# An antibody Fv interface with acetyl-CoA synthetase

The binder covered a surface of acetyl-CoA synthetase formed by short strands and their neighbouring loops, where hydrophobic side chains lay alongside arginines and accessible backbone.

Target sequence: MRPGTVISLVLKPRTDDKRWTAARSSAPVFVLMSGWRVDADGTAHASLRCAGTRGGSAKVTASAKAPDVAGAARVAFTLDIKVVPYPQEG

Starting Fv: VH: QVQLVQSGAEVKKPGASVKVSCKASGYTFTDYAMHWVRQAPGQGLEWMGWIFPDDGDTNYTQMFQGRVTMTRDTSISTAYMEVSRLRSDDTAVYYCARDTGEFIAGYSFDVWGKGTTVTVSS VL: QSALTQPPSASGSPGQSVTISCTGTSSDGGRLVNVSWYQQHPGKAPKLMIYEVSKRPSGVPDRFSGSKSGNTASLTVSGLQAEDEADYYCSSLNEETLLVFGGGTKLTVL

Predicted starting complex, target first:
Amino acid sequence: MRPGTVISLVLKPRTDDKRWTAARSSAPVFVLMSGWRVDADGTAHASLRCAGTRGGSAKVTASAKAPDVAGAARVAFTLDIKVVPYPQEG
Amino acid sequence: QVQLVQSGAEVKKPGASVKVSCKASGYTFTDYAMHWVRQAPGQGLEWMGWIFPDDGDTNYTQMFQGRVTMTRDTSISTAYMEVSRLRSDDTAVYYCARDTGEFIAGYSFDVWGKGTTVTVSS
Amino acid sequence: QSALTQPPSASGSPGQSVTISCTGTSSDGGRLVNVSWYQQHPGKAPKLMIYEVSKRPSGVPDRFSGSKSGNTASLTVSGLQAEDEADYYCSSLNEETLLVFGGGTKLTVL
């Protein structure tokens, strides 16, 4: 991915009894996540903006858990993104 | 009434550990990341890291890698931050602070605890 | 040295405007991302005044404004009042430390 690239993340409703809860980027300076929402039908959405002049990597994760059940959510989606800088102009 | 209530002041010797608690109320604890920020006497703010209470995931600043552990207990809406191998320059006020982002970290802190003073002295 | 540089002090008289700068000094050319500003009175926890460069939380008066140009973010306090006397810290996402605060600016109301 190049700096300035925007990726639309769409996660289908889960087929089990769990529902998407939270999401994050491990390095938002390289991959900034915004607009995370879970629709009534269980579809999750976000925008991922790639940045960084020297390039870098981020891990985007999303967690899920069963509603109304005690216990921790667990990571159920992972996407590794490498932001590759534009070639330096001479 | 969103509140973060922190545990009381601690006095420790060098080499010891300290564990500070931060109890959340007035919002859904698992929906927001919890950050820890410290402030040495007469100094500025220093970000230490965050925990996401939903799944217990953590992210620490490099200076604290290997010395800090952030945990939580979702049954009592409480976050914890522990610093090991304390030095005199770890003397500071330690704050917990809630991230502004629901379900996603925004890295802005809209609710702060009152702080926990940790004094490390021989 | 912090990766974000703020002037150590600023001052103004009641009713005037004061601008506090926050300049990136990191190895990536000082890029600022998701700048926030915090006000801290003595003995108190910080209070969020501005986030995402220019957004105000509910309850923060509109005489506090934020902006960014290049590698410098600014907090402007207009209509200066005595209670504005405090320390002010900027923050930004950072490639090396994930998040960093500036060194702080002590604002004095004359």

Residues are numbered sequentially along each chain. Those labelled heavy or light belong to the binder, and all others to the target. Each round was built on, and compared with, the best design so far, called the reference. All structures and outcomes were computed predictions, untested by experiment.

## Heavy CDR-H2 and accompanying loop positions

In round 1, with tryptophan in place of heavy Phe52 and glutamine in place of heavy Asp54, the binder was predicted to underperform the reference. The phenylalanine had rested against Ala22 and Arg24, and the aspartate had hydrogen-bonded to Thr21 and, through its backbone, Ala73. The variant could not be placed reliably, so crowding by the larger side chains remained a conjecture.

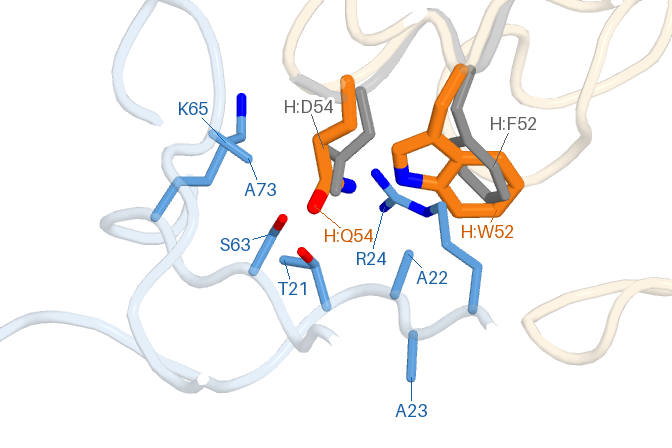
Heavy Trp52 and Gln54 are overlaid on the earlier pose near Thr21, Ala22, Arg24 and Ala73, with old side chains gray, new ones orange and target residues blue. Only one of the repeated predictions is pictured each time, with dashes for its possible hydrogen bonds; the text goes by what most predictions agree on, which may be fewer bonds.

In round 2, isoleucine in place of heavy Phe52, valine in place of light Gly29 and aspartate in place of light Asn34 rendered predicted binding far weaker. The glycine had lacked a stable contact, and the asparagine had only grazed Leu32. No dependable structure emerged to show which replacement mattered.

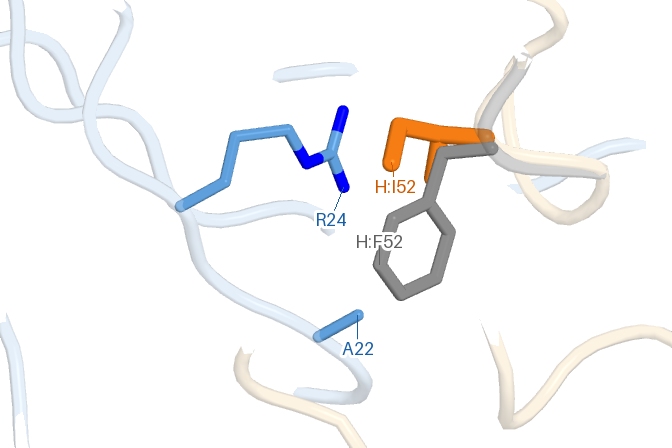
Heavy Ile52 is overlaid on the earlier pose beside Ala22 and Arg24.

Round 3 put threonine in place of heavy Asp54 and tyrosine in place of heavy Ala105: predicted binding held steady. The binder shifted, bringing the threonine against Arg74 and Val75 and the tyrosine against Leu32. Heavy Asp57 gained a salt bridge to Lys59 while heavy Asp55 lost its own to Arg24, suggesting an even exchange. Neither replacement was kept.

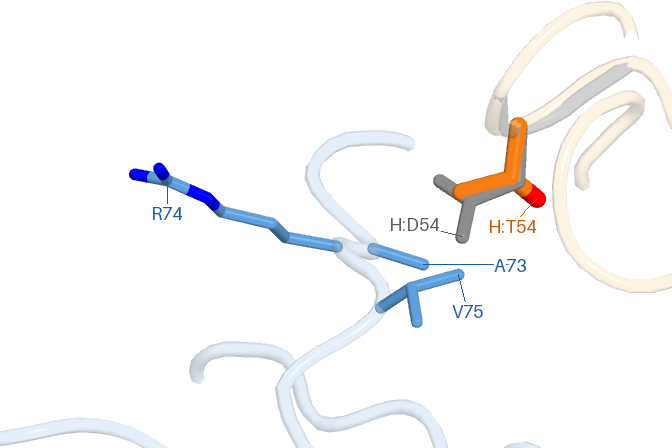
Heavy Thr54 appears near Ala73, Arg74 and Val75, with the old binder overlaid on the new pose.

With glutamate in place of heavy Asp54 and tyrosine in place of light Asn94, the round 4 binder was predicted to fall far below the reference. Both side chains grew, one from a hydrogen-bonding position at Thr21, the other from a marginal contact with Val29. Their new contacts could not be established.

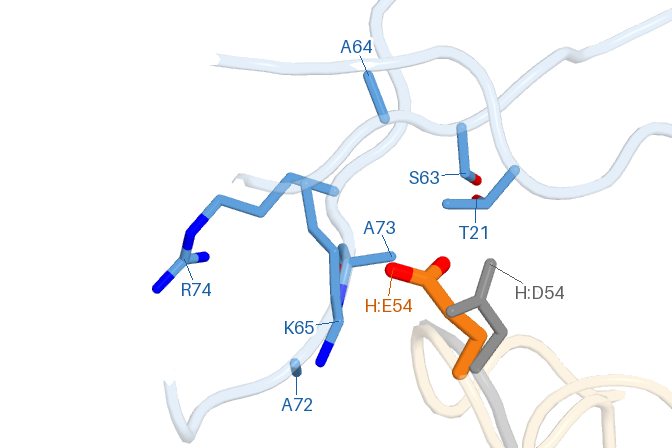
Heavy Glu54 is superimposed on the earlier pose near Thr21, Lys65 and Ala73.

## Light CDR-L3 and the heavy-chain aromatics

In round 5, tyrosine in place of heavy Phe52 and glutamine in place of light Glu95 lowered the binder's expected potency. The glutamate had lain against Val29 and Phe30 and formed a salt bridge with Arg54. Losing its charge or adding the ring hydroxyl might have been responsible, but the variant's position was uncertain.

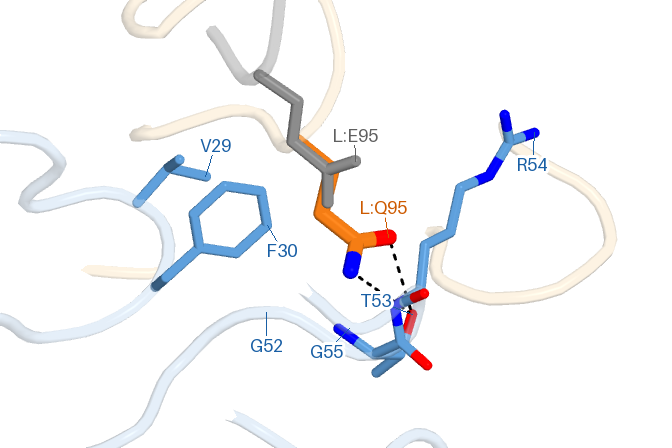
The replacement light Gln95 is shown with Val29, Phe30 and Arg54.

Round 6 put threonine in place of heavy Phe103 and tyrosine in place of light Leu98: computed binding stayed about level. The threonine lost contact with Thr21 and Trp36 but kept Ala22 and the backbone hydrogen bond to Ala23, which evidently needed no ring. The tyrosine met Ala27 instead of Pro28. The starting design remained the reference.

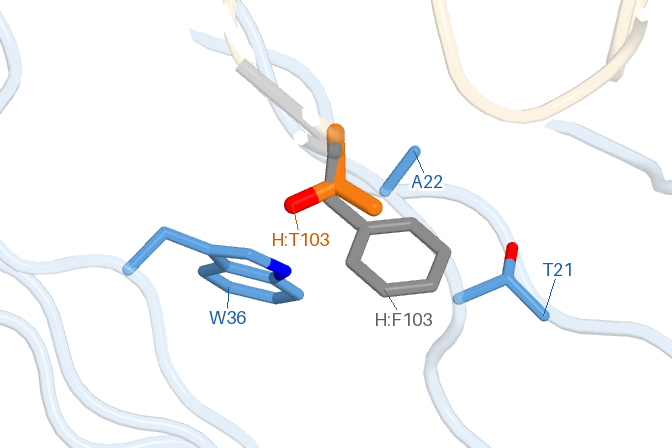
The replacement heavy Thr103 is shown with Thr21, Ala22 and Trp36.

With glutamine in place of heavy Trp50 and tyrosine in place of heavy Asp57, the round 7 binder was predicted to outbind the reference. Arg24 had contacted the tryptophan and formed a salt bridge with the aspartate. It now lay against the tyrosine, while the glutamine made no lasting contact. Aromatic rings suit arginine's flat guanidinium group, and heavy Asp55 still supplied a countercharge, which may explain the gain. Both replacements were carried forward.

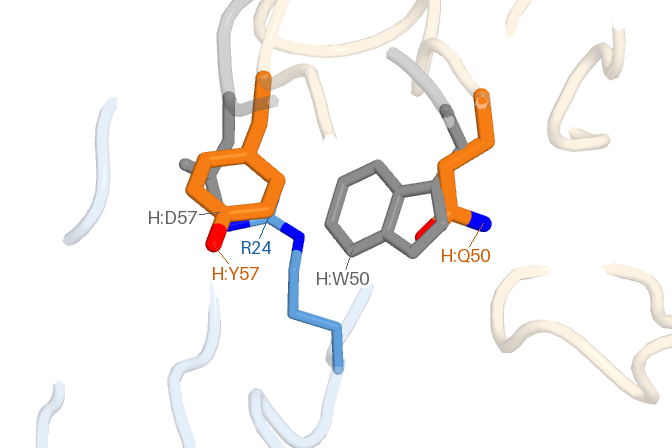
The replacements heavy Gln50 and Tyr57 are shown with Arg24.

## Heavy CDR-H3 and neighbouring loops

In round 8, phenylalanine in place of heavy Tyr107, alanine in place of light Asp28 and glycine in place of light Leu98 rendered modelled binding much weaker. The tyrosine and leucine had both covered Pro28, whereas the aspartate had merely brushed Arg54. Glycine plausibly uncovered the proline and loosened the loop, although no reliable complex was available to confirm this.

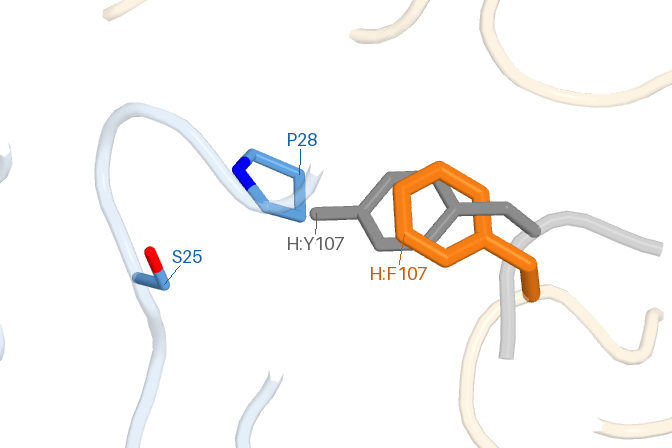
The replacement heavy Phe107 is shown with Ser25 and Pro28.

Round 9 put valine in place of heavy Phe52 and glutamate in place of heavy Gly101: predicted binding improved. The valine scarcely reached Arg24, and the glutamate added only faint contacts with Ser34 and Gly35. Elsewhere, CDR-H2 lost hydrogen bonds to Thr21, Ser63 and Ala73, while light Arg31, light Val33 and light Asn34 settled against Thr53, Ala51 and Leu32, respectively. The benefit may therefore have come indirectly, through closer light-chain packing. This design became the reference.

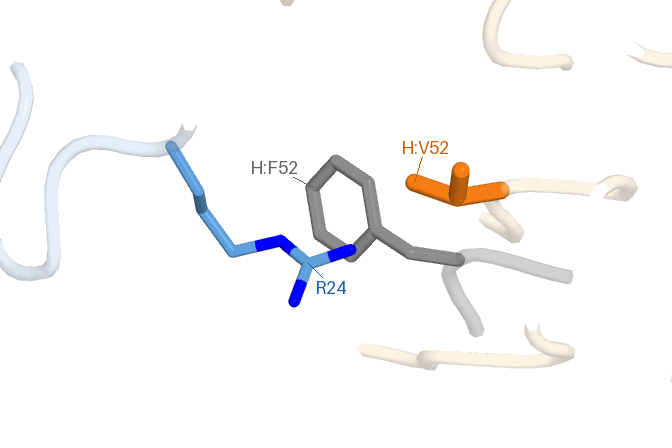
The replacement heavy Val52 is shown with Arg24.

In round 10, with asparagine in place of heavy Phe103, threonine in place of heavy Ile104 and aspartate in place of light Arg31, the binder was predicted to surpass the reference. The asparagine and aspartate preserved their predecessors' contacts. The threonine gave up Ser34, kept Met33 and Trp36, and gained a hydrogen bond to the Ala23 backbone. That bond, or a charge better suited to the Arg54 region, could have helped, but no replacement was isolated. All three were retained.

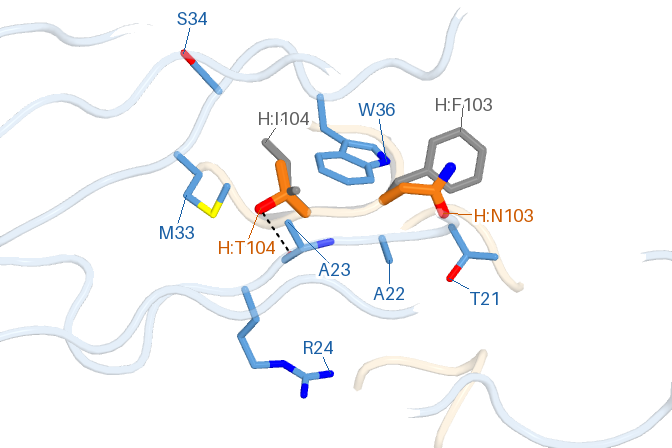
The replacements heavy Asn103 and Thr104 are shown with Ala22, Ala23, Met33 and Trp36.

## Around Arg24 and the light-chain periphery

In round 11, aspartate in place of heavy Tyr57, aspartate in place of light Val53 and glutamate in place of light Asn94 sharply reduced expected potency. The ring against Arg24 was removed, while the two light positions had made little or no contact. The accumulated negative charge may have been unfavourable, but the binding geometry was unresolved.

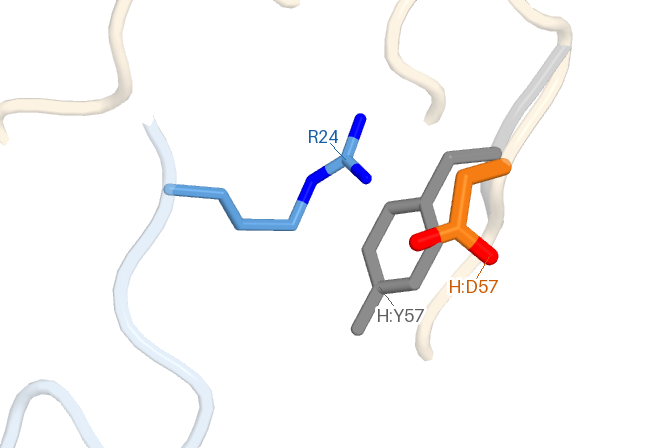
Heavy Asp57 is overlaid on the earlier pose beside Arg24.

Round 12 put phenylalanine in place of both heavy Val52 and heavy Ala105, and glutamate in place of light Asn94: predicted binding deteriorated steeply. All three outgoing residues had only skimmed the target, and the variant found no convincing placement. Every round altering light Asn94 had fared very poorly, hinting at a role in shaping CDR-L3, although it was never changed alone.

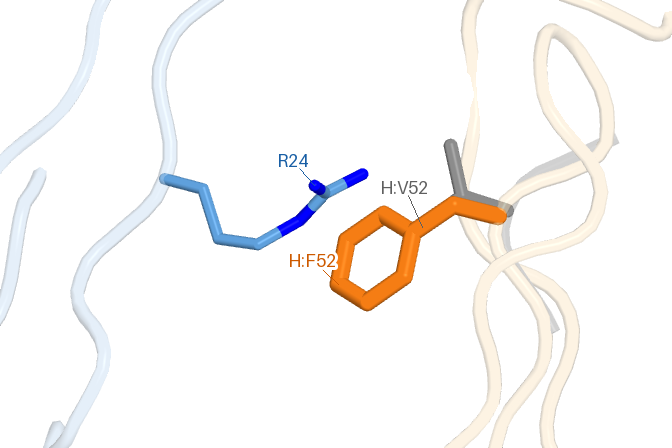
Heavy Phe52 is superimposed on the earlier pose beside Arg24.

With phenylalanine in place of heavy Val52 and serine in place of light Glu52, the round 13 binder was predicted to match the reference, which was kept. The ring regained contact with Arg24, and the serine lost a faint touch on Ser34. Valine thus seemed unlikely to account for the round 9 gain by itself.

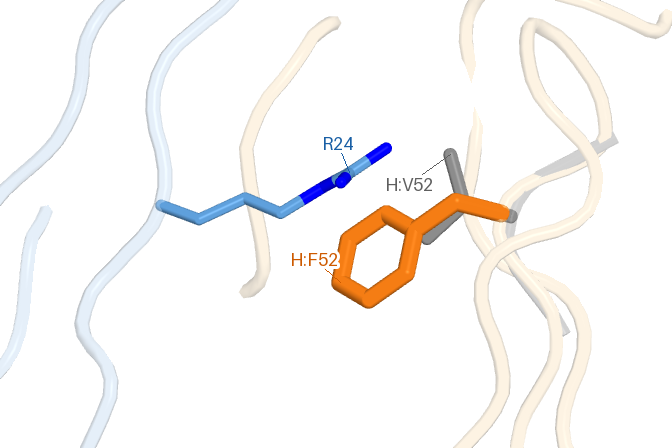
The restored heavy Phe52 is shown with Arg24.

In round 14, phenylalanine in place of heavy Ala105 and serine in place of light Glu52 rendered computed binding weaker. The alanine had grazed Leu32 and Met33, but the phenylalanine lay against Arg24, and heavy Tyr107 lost its contact with Leu32. The serine, again without a stable contact, had been tolerated in round 13, making the phenylalanine the likelier cause.

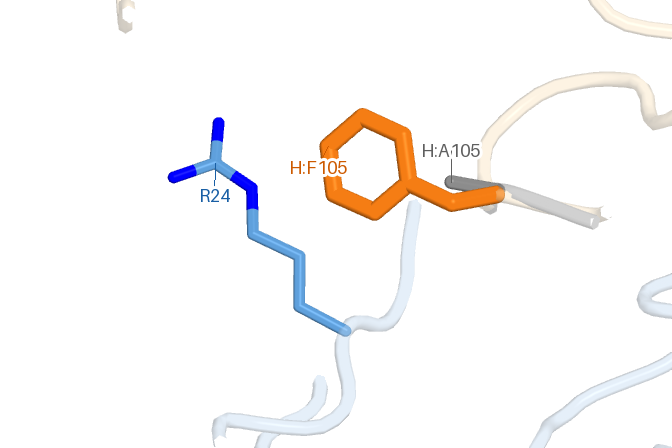
The replacement heavy Phe105 is shown with Arg24.

Round 15 put tryptophan in place of heavy Gln50, aspartate in place of heavy Tyr57 and phenylalanine in place of heavy Ala105: predicted binding was essentially unchanged. Arg24 switched its salt bridge from heavy Asp55 to heavy Asp57 and rested against the phenylalanine, hardly meeting the tryptophan. Heavy Tyr107 again lost Leu32. The new ring may have been more useful once the tyrosine beside Arg24 was gone. The variant was not adopted.

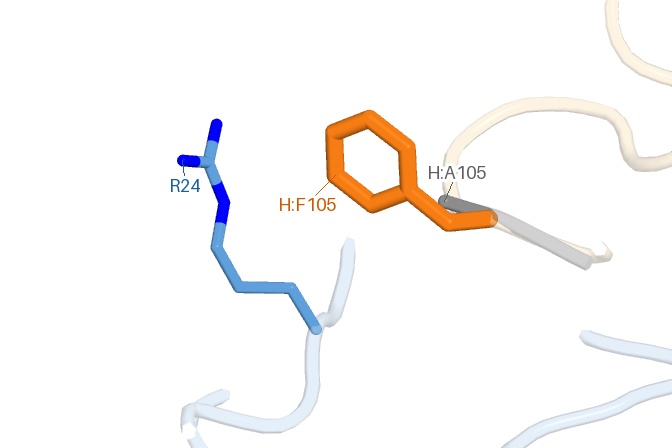
Phenylalanine in place of heavy Ala105 is shown beside Arg24.

## The assembled interface

The round 10 design was the best overall and was predicted to bind far better than the start, with a confidently modelled interface. It carried Gln50, Val52, Tyr57, Glu101, Asn103 and Thr104 in the heavy chain, and Asp31 in the light chain.

Final Fv: VH: QVQLVQSGAEVKKPGASVKVSCKASGYTFTDYAMHWVRQAPGQGLEWMGQIVPDDGYTNYTQMFQGRVTMTRDTSISTAYMEVSRLRSDDTAVYYCARDTEENTAGYSFDVWGKGTTVTVSS VL: QSALTQPPSASGSPGQSVTISCTGTSSDGGDLVNVSWYQQHPGKAPKLMIYEVSKRPSGVPDRFSGSKSGNTASLTVSGLQAEDEADYYCSSLNEETLLVFGGGTKLTVL

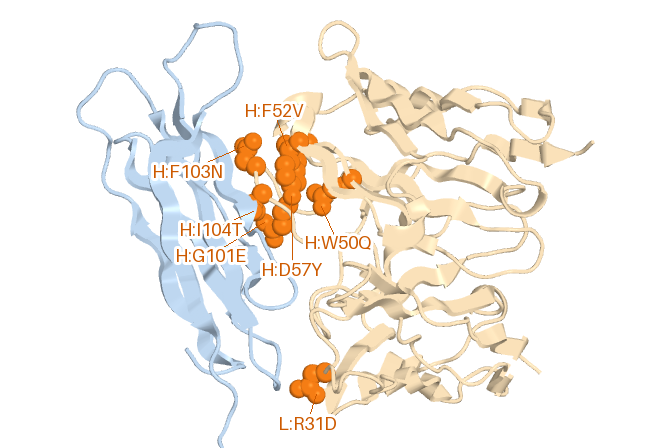
The final complex is shown with the target pale blue, the binder pale orange and side chains differing from the start as orange spheres.

The predictions favoured giving Arg24 both a carboxylate and an aromatic ring, here heavy Asp55 and heavy Tyr57. Along the strands they favoured polar CDR-H3 residues that combined packing with hydrogen bonds to target backbone: heavy Glu101 at Gly35, and heavy Thr104 and the main chain of heavy Asn103 at Ala23. The hydrophobic patch of Pro28, Val29 and Leu32 suited aromatic or aliphatic cover from heavy Tyr107, light Val33, light Leu93 and light Leu98.

The changes to avoid were less certain, because replacements always came in combination. The predictions disfavoured designs that altered light Asn94, lengthened heavy Asp54, stripped cover from Pro28, or added a ring at heavy position 105 while heavy Tyr57 already lay against Arg24.